# A minibinder along the strands of CheW

An arginine in a loop is the landmark of this site on CheW, the purine-binding chemotaxis protein from Ohtaekwangia. Beside it run strands that mix valines, an isoleucine and a phenylalanine with polar side chains.

The target sequence: MSTRAQEENNQTSGYASTFQIVVFRLGDEEYGISIDQIKEVVITPTITRVPQKPAFIKGVANIRGNIIAILDLEQKFGLQKTEETMPSNNNFTLVIDSNEYKMGVLVKEVPNTLTISSSAVEDFIFTGDGNVEQSYIKGIVKLDKRLIIMIDIFKVLSQQEEQQIFKKQTISI

The starting binder, 64 residues long: GEKRYYPQLYLFPYLDIDPNTGKEMWYFRLMEVEVDEDGNAADPAVLERYEREKKQAIEDYRNQ

The predicted pose of the binder on its target:
């Protein structure tokens, strides 16, 4: 079960108000998620395509004996790739284990971990032009010359998408 | 005064058997490392191993 990290009492007085994030690239931008949302990272095994799933579902993979849906967040977020030559055979996969489902997220390299002061997070909604889905954006971390877009990976899928991808979670025989 | 150490999580590389192929592959698991305010580990050999094995895992990926 993926819950918070085992040591959750670090925000009291006597310790700095900090937390850890995992940083990875989607398109040309850096994204971060709380490290307590990650179970592990693996080199992406062979992905088996699955018909009639959303385009951002690359397929499924067997990770440690579990069949896990593999998501391409660059495609889900509509991020334009500057170059699409021969596909790389293997990327790394972030294994996300929520209370309701497991999924894998494709990343290009093993993500770095960073420790961030809570005060470094700017809590504002990014209201760019046009219709922007923002329910999963938690804020932006400014670090030196970097901007890291913080997301809640458990909210990246809408309820409709969750049903379309994981619809067997209600009843098991 | 004496340096104070705090647990920090790192994605540590390790080799384990892929049950589908019977061959080794790299996995990265969250492990605690005691570090000070500057990020120096209480046991420097731990972070040296982390950096070395992380490089090896990336090289193995790139050579596939």
């Amino acid at each position: 079960m993926s819950t918070r990290a085992q040591e959750e009492n670090n925000q009291t007085s006597g310790y700095a108000s900090t937390f850890q994030i995992v940083v990875f690239r989607l398109g040309d931008e850096e994204y971060g998620i709380s490290i307590d949302q990650i179970k592990e990272v693996v080199i992406t095994p062979t992905i088996t395509r699955v018909p009639q799933k959303p385009a951002f579902i690359k397929g499924v993979a067997n990770i440690r004996g579990n069949i896990i849906a593999i998501l391409d967040l660059e495609q889900k977020f509509g991020l334009q790739k500057t170059e699409e030559t021969m596909p790389s055979n293997n990327n790394f996969t972030l294994v996300i284990d929520s209370n309701e489902y497991k999924m894998g997220v494709l990343v290009k390299e093993v993500p770095n971990t960073l420790t961030i002061s809570s005060s470094a997070v700017e809590d504002f909604i990014f209201t760019g032009d046009g219709n922007v889905e923002q329910s999963y954006i938690k804020g932006i971390v400014k670090l030196d010359k970097r901007l890291i877009i913080m997301i809640d990976i458990f909210k990246v899928l809408s309820q409709q998408e969750e049903q379309q991808i994981f619809k067997k979670q209600t009843i098991s025989i | 005064g004496e340096k104070r150490y705090y647990p920090q999580l790192y994605l540590f590389p390790y080799l384990d058997i892929d049950p589908n192929t019977g061959k080794e592959m790299w996995y990265f698991r969250l492990m605690e490392v005691e570090v000070d305010e500057d990020g120096n580990a209480a046991d420097p050999a731990v972070l040296e191993r982390y950096e070395r094995e992380k490089k090896q895992a990336i090289e193995d990926y790139r050579n596939q």

All structures and binding outcomes here were computed, and none was measured. Each step made edits to the template, the best binder up to that point.

In the starting model, the binder's first strand ran past the target's Tyr15 and Gln20 toward that arginine, Arg64. Its second strand paired with the target's backbone at Val41, and its helix reached the target's Asn91 and Asn112.

## The two strands and their loops

The first step put proline in place of Asn20 and tyrosine in place of Trp26. Asn20, in the loop between the binder's strands, had rested on the target's Asn62 and hydrogen-bonded to it, while Trp26 had lain against the target's Ile43. For this binder, the predicted association was favored over the start, and it became the template. Pro20 still rested on Asn62, without the hydrogen bond, and Tyr26 only grazed Ile43. Proline may have stiffened the loop, though neither edit was tested alone.

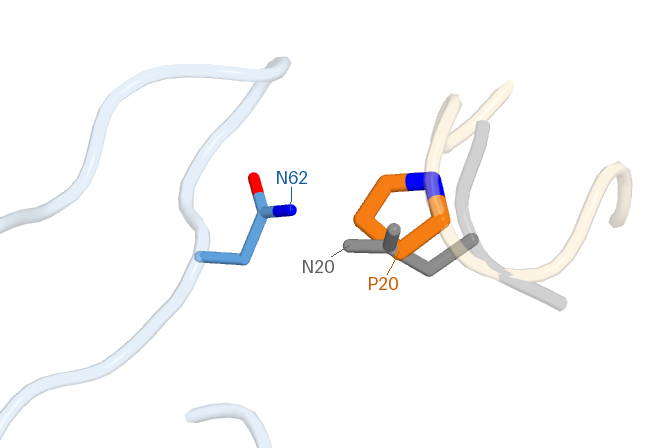
Proline in place of Asn20 beside the target's Asn62, with the old side chain gray, the new one orange and target residues blue. The close-ups each come from a single predicted structure, whose polar contacts are dashed; a bond that most other predictions lack is treated as absent in the text.

Next came phenylalanine in place of Tyr6, proline in place of Leu9 and methionine in place of Phe28. Tyr6 had touched the target's Tyr15. Leu9 had covered the target's Ile35 and made backbone hydrogen bonds to its Gln20 and Thr113, while Phe28 had sat among its Val41, Phe92 and Val110. With these in place, the modelled binder appeared to underperform the template badly. No reliable pose emerged. Proline lacks the amide hydrogen used in strand pairing, which makes it one suspect.

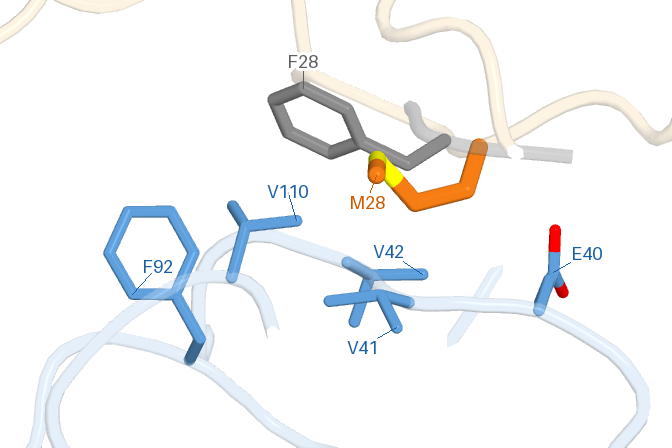
Methionine in place of Phe28, laid onto the template's pose, with the target's Val41, Phe92 and Val110.

The third step put lysine in place of Arg4, a binder loop residue hydrogen-bonded to the target's Gln11, and leucine in place of Glu34, which had no lasting contact from the second strand. With these engineered in, the target was predicted to find the binder a looser partner. Neither new residue held a contact, so the lost hydrogen bond may have been the cost.

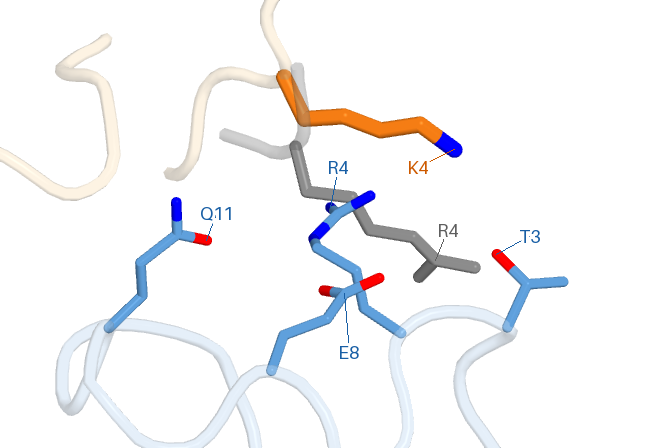
Lysine in place of the binder's Arg4, with the target's Thr3, Arg4, Glu8 and Gln11.

Isoleucine in place of Pro20 and glutamate in place of Tyr26 changed the residues facing the target's Asn62 and Ile43. The prediction was a much poorer binder than the template. Ile20 still lay on Asn62 and Glu26 brushed the target's Val42 and Ile43, but the binder's Tyr14 lost its hydrogen bond to the target's Arg64. A carboxylate probably suited those hydrocarbon neighbors poorly, and the loop may also have loosened.

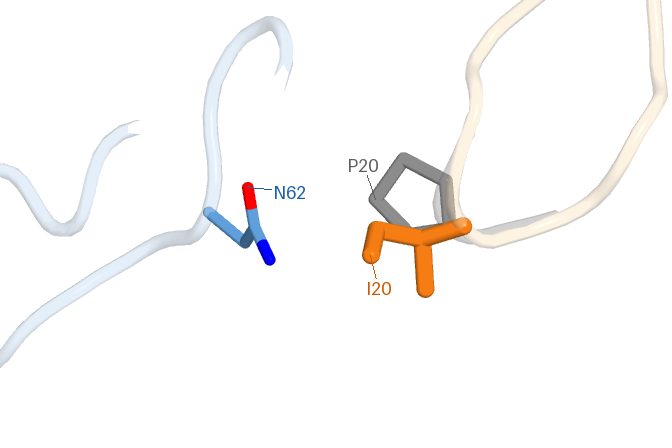
Isoleucine in place of Pro20 beside the target's Asn62.

Threonine in place of Leu9, over the target's Ile35, came with histidine in place of Pro20, on its Asn62. The computed association was disfavored relative to the template. Thr9 kept leucine's contacts and added a hydrogen bond to the target's Gln20, whereas His20 scarcely reached Asn62. The extra bond apparently could not offset a smaller nonpolar surface or poorer loop packing.

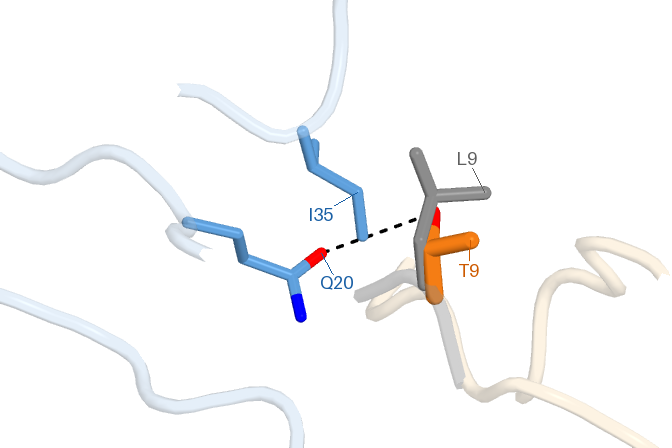
Threonine in place of Leu9, with the target's Gln20 and Ile35.

Histidine in place of Pro20 was then paired with isoleucine in place of Phe28, whose ring had met the target's Val41, Phe92 and Val110. In the prediction, this binder fell far short of the template. It could not be placed with confidence. The drop exceeded that of the previous histidine variant, suggesting that a short, branched side chain filled the ring's space poorly.

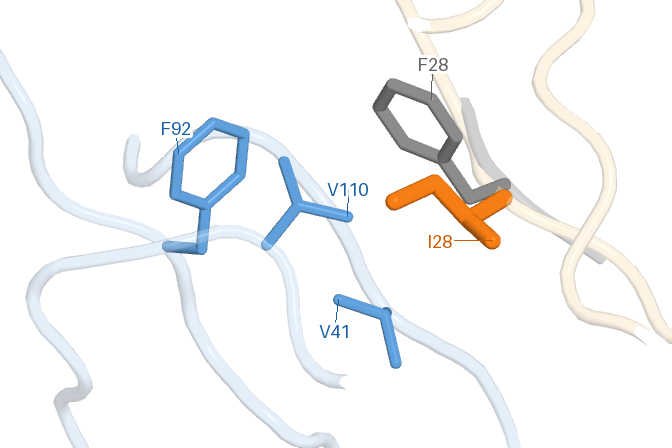
Isoleucine in place of Phe28, with the target's Val41, Phe92 and Val110.

The seventh step put glutamine in place of Tyr27, which had lain against the target's Val42 and Arg64, and serine in place of Lys54, which had reached from the binder's helix to the target's Val110 and Asn112. The target was expected to find this a far looser partner. The pose was left uncertain. Glutamine has no aromatic face and serine lacks lysine's reach, so either loss could have mattered.

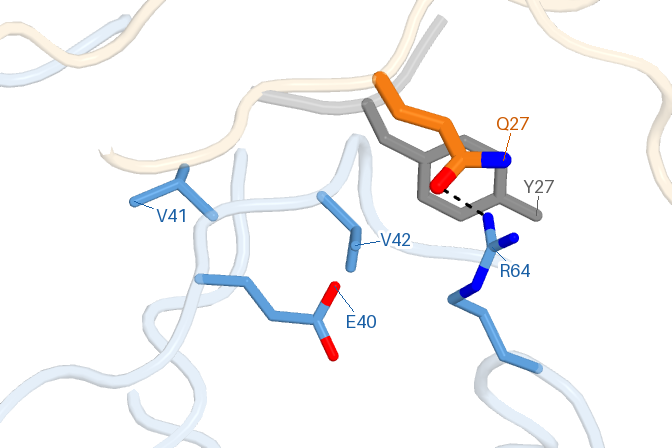
Glutamine in place of Tyr27, with the target's Glu40, Val41, Val42 and Arg64.

## Opposite the target's Ile35 and Asp36

Tyrosine in place of Leu9, over the target's Ile35, came with tryptophan in place of Tyr26, at the edge of its Ile43. The prediction was a better binder, and both edits passed into the template. Tyr9 kept the backbone bonds and the Ile35 contact, Trp26 only skimmed Ile43, and the binder's Leu11 gained a contact with the target's Pro111. The larger rings may have buried more surface, but their contributions could not be separated.

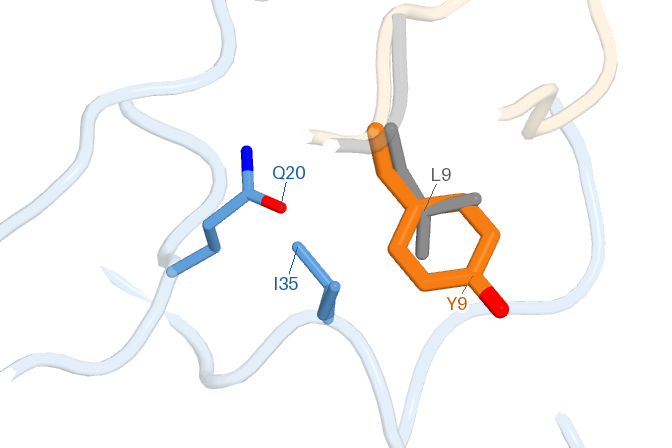
Tyrosine in place of Leu9, with the target's Gln20 and Ile35.

The ninth step put tryptophan in place of Tyr5, lysine in place of Tyr9 and aspartate in place of Phe12. Of the old residues, only Tyr9 had steadily engaged the target. For this binder, the modelled association was disfavored relative to the template. Lys9 lay on the target's Ile35 and formed a salt bridge with its Asp36, but lost the backbone bond to its Thr113. The pose shifted, and the binder's Leu11, Pro19 and Lys54 lost contacts with the target's Pro111, Arg64 and Asn112, respectively. Those losses perhaps outweighed the bridge and a new contact from the binder's Tyr61 to the target's Phe92.

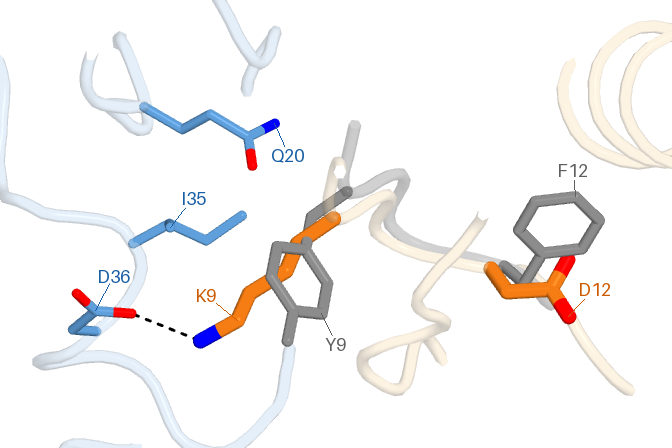
Lysine in place of Tyr9 and aspartate in place of Phe12, with the target's Gln20, Ile35 and Asp36.

The two first-strand edits, lysine in place of Tyr9 and aspartate in place of Phe12, were then made by themselves. With these in place, the binder was predicted to underperform the template by a wide margin. The salt bridge formed again, and the same contacts with the target's Pro111 and Arg64 disappeared. Trp5 had apparently softened the previous loss, though it held no target contact.

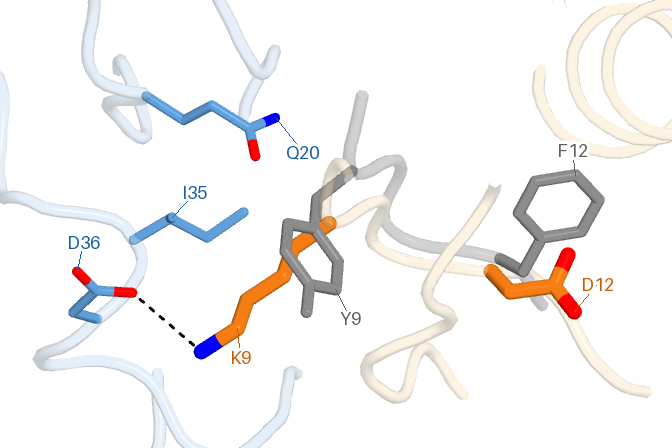
Lysine in place of Tyr9 and aspartate in place of Phe12, shown with the target's Gln20, Ile35 and Asp36.

The same pair was next joined by methionine in place of Tyr50, a binder helix residue with no lasting target contact. With all three engineered in, the target was predicted to find the binder a tighter partner, and this became the template. Lys9 bridged to the target's Asp36, the contacts with its Pro111 and Arg64 were not lost, and the binder's Lys54 settled on its Val110. Met50 alone distinguished this variant from the previous one, so it made the difference in this background. It presumably acted indirectly, perhaps through the seating of the helix against the strands.

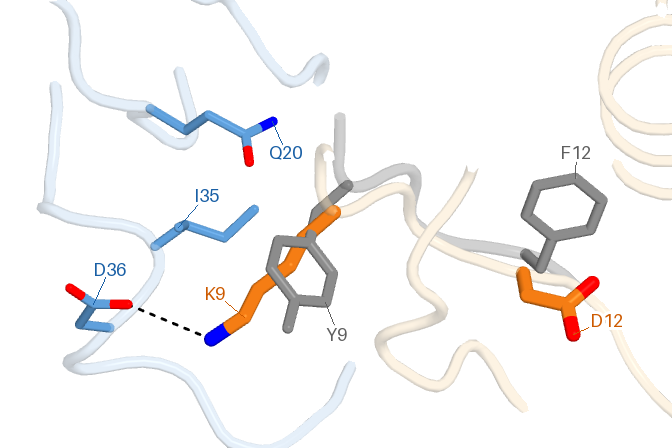
Lysine in place of Tyr9 and aspartate in place of Phe12 in the Met50 variant, with the target's Gln20, Ile35 and Asp36.

## The target's Val41 patch and Arg64 loop

Valine in place of Phe28, the ring on the target's Val41 patch, came with tyrosine in place of Asp38, a binder loop residue without a steady partner. The computed verdict was a much poorer binder than the template. No dependable pose was found. Valine was probably too small to span the patch.

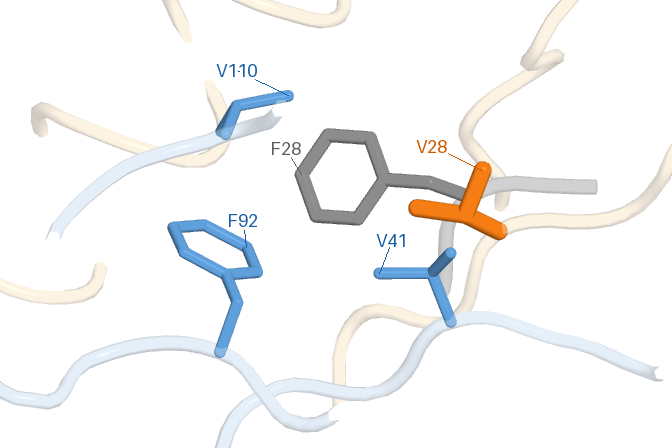
Valine in place of Phe28, with the target's Val41, Phe92 and Val110.

The next step put threonine in place of Gln8, aspartate in place of Tyr14 and methionine in place of Tyr27. Gln8 had touched the target's Tyr15 and Gln20 and hydrogen-bonded to its Thr115, and both binder tyrosines had engaged its Arg64. The predicted association was strongly disfavored. In a different pose, Thr8 and Asp14 held no contacts, while Met27 kept Arg64 but lost the target's Val42. Aspartate's charge complements arginine, but it may have been too short to reach.

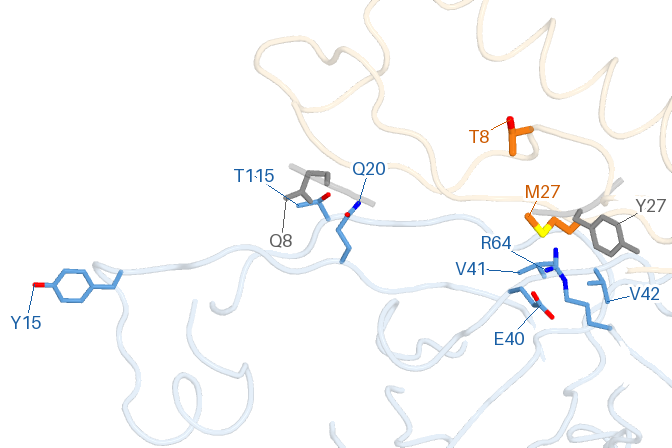
Methionine in place of Tyr27 and threonine in place of Gln8, with the target's Tyr15, Gln20, Val42, Arg64 and Thr115.

Glutamine then went in place of both Asp16, which had formed a salt bridge with the target's Arg64, and Pro20, which had rested on its Asn62 and Arg64. The modelled binder appeared to underperform the template. Gln16 hardly met the arginine, while Gln20 lay on Asn62 and hydrogen-bonded to it. A neutral bond probably could not repay the loss of a charge pair and a rigid loop residue.

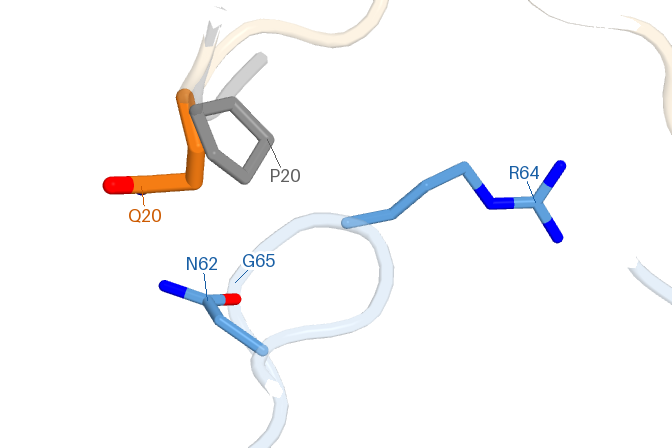
Glutamine in place of Pro20, with the target's Asn62, Arg64 and Gly65.

Valine in place of Phe28 was also combined with leucine in place of Val35, a second-strand residue that had grazed the target's Tyr15. The target was expected to find this a much looser partner. The model settled on no trustworthy pose. Both Val28 variants had now fared alike with different companions, pointing to the missing ring.

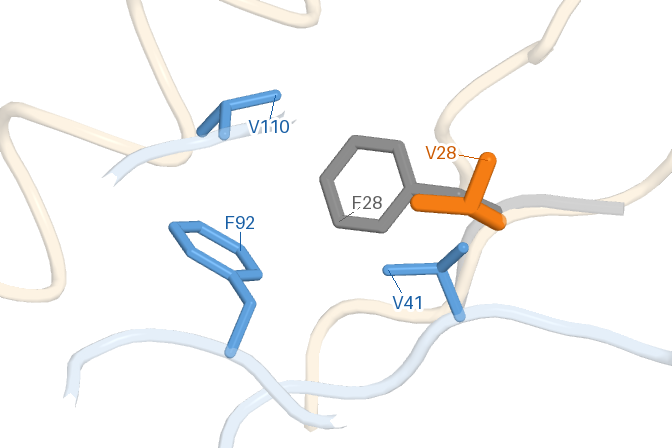
Valine in place of Phe28, shown with the target's Val41, Phe92 and Val110.

Glutamate in place of Asp18 and serine in place of Trp26 changed residues that had only brushed the target's Arg64 and Ile43, respectively. The prediction was a far poorer binder than the template. Its placement was unreliable, and such faint contacts did not explain so large a loss. The ring at binder position 26 may have supported the binder's own fold.

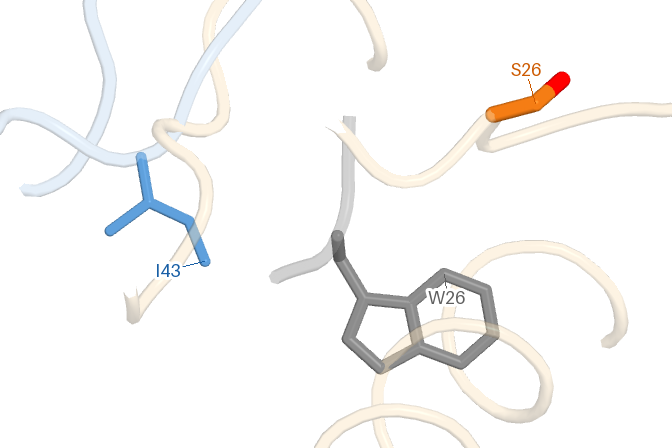
Serine in place of Trp26, laid onto the template's pose, beside the target's Ile43.

Tyrosine in place of Leu11, which had touched the target's Val41 and Thr113, came with methionine in place of Phe28 on the same patch. The computed association was heavily disfavored relative to the template. Met28 kept all of phenylalanine's partners and Tyr11 added the target's Val22, but the pose shifted. The contacts alone did not explain the result, which may have reflected a poorer fit of shapes.

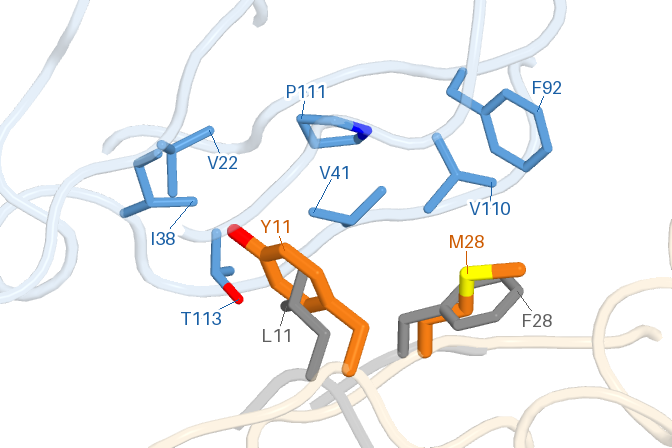
Tyrosine in place of Leu11 and methionine in place of Phe28, with the target's Val22, Val41, Phe92, Val110 and Thr113.

## Around the target's Tyr15

Histidine in place of Arg4 and alanine in place of Asp36 changed binder loop residues that had skimmed the target's Thr12 and Tyr15. With these in place, the modelled binder appeared to match the template, which was retained. His4 grazed the target's Gln11 and Ala36 its Tyr15, so these contacts probably contributed little.

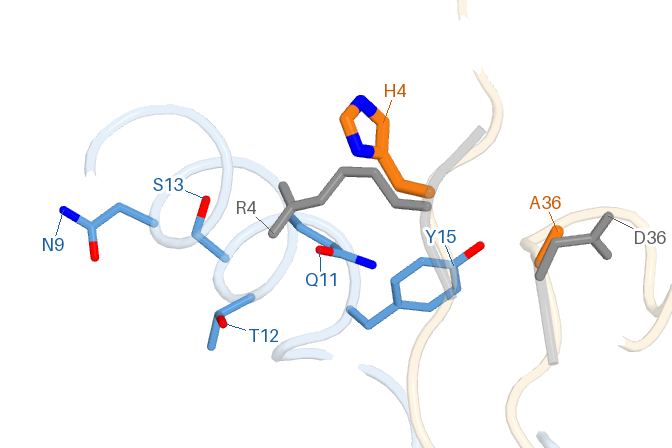
Histidine in place of the binder's Arg4 and alanine in place of its Asp36, with the target's Gln11, Thr12 and Tyr15.

Glutamine in place of Tyr6, which had lain on the target's Tyr15, came with arginine in place of Leu30, which had lain on its Ile35. The target was predicted to find this an essentially unchanged partner, and the template stood. Gln6 held no contact, but Arg30 kept Ile35 and hydrogen-bonded to the backbone of the target's Ile38. The binder's Lys9 and Leu11 also gained packing, so gains and losses may have cancelled.

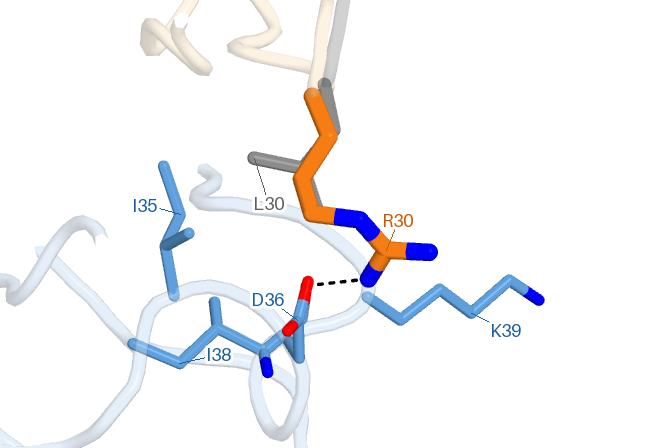
Arginine in place of Leu30, with the target's Ile35, Asp36, Ile38 and Lys39.

## The whole interface

The best design came from the eleventh step and differed from the start by Lys9, Asp12, Pro20 and Met50. It was predicted to bind far better than the start, with a confidently modelled interface.

Its sequence: GEKRYYPQKYLDPYLDIDPPTGKEMWYFRLMEVEVDEDGNAADPAVLERMEREKKQAIEDYRNQ

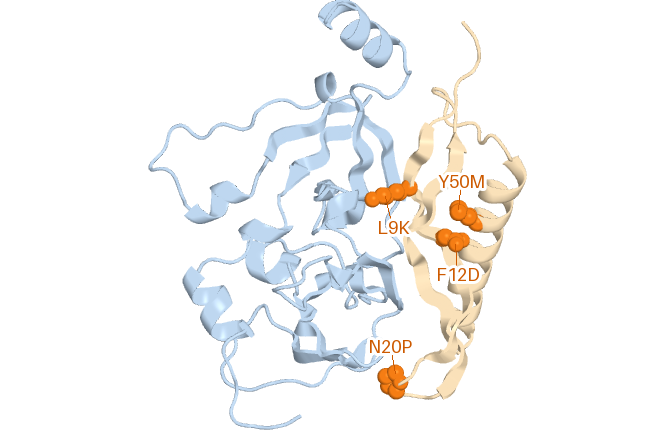
The final complex, with the target pale blue, the binder pale orange and side chains that differ from the start as orange spheres.

The predictions favored a binder strand paired with the target's Val41, carrying Phe28 against that valine and the target's Phe92 and Val110, with the binder's Leu11 alongside. Every variant with methionine, isoleucine or valine at position 28 fared far worse, although each carried other edits. Around the target's Arg64 and Asn62, the favored binder offered a hydrogen bond from Tyr14, a negative charge from Asp16, and packing from Pro19, Pro20 and Tyr27. Its Gln8, Lys54 and Tyr61 supplied further hydrogen bonds, and its Leu30 covered the target's Ile35.

At binder position 9, the predictions favored backbone hydrogen bonding and a sizeable side chain over the target's Ile35: tyrosine, or lysine reaching the target's Asp36 when accompanied by the binder's Asp12 and Met50. The edge near the target's Tyr15 was more forgiving. The models argued against proline at position 9, a small or acidic residue instead of the ring at position 26, and gaining a polar bond at the expense of the surrounding packing.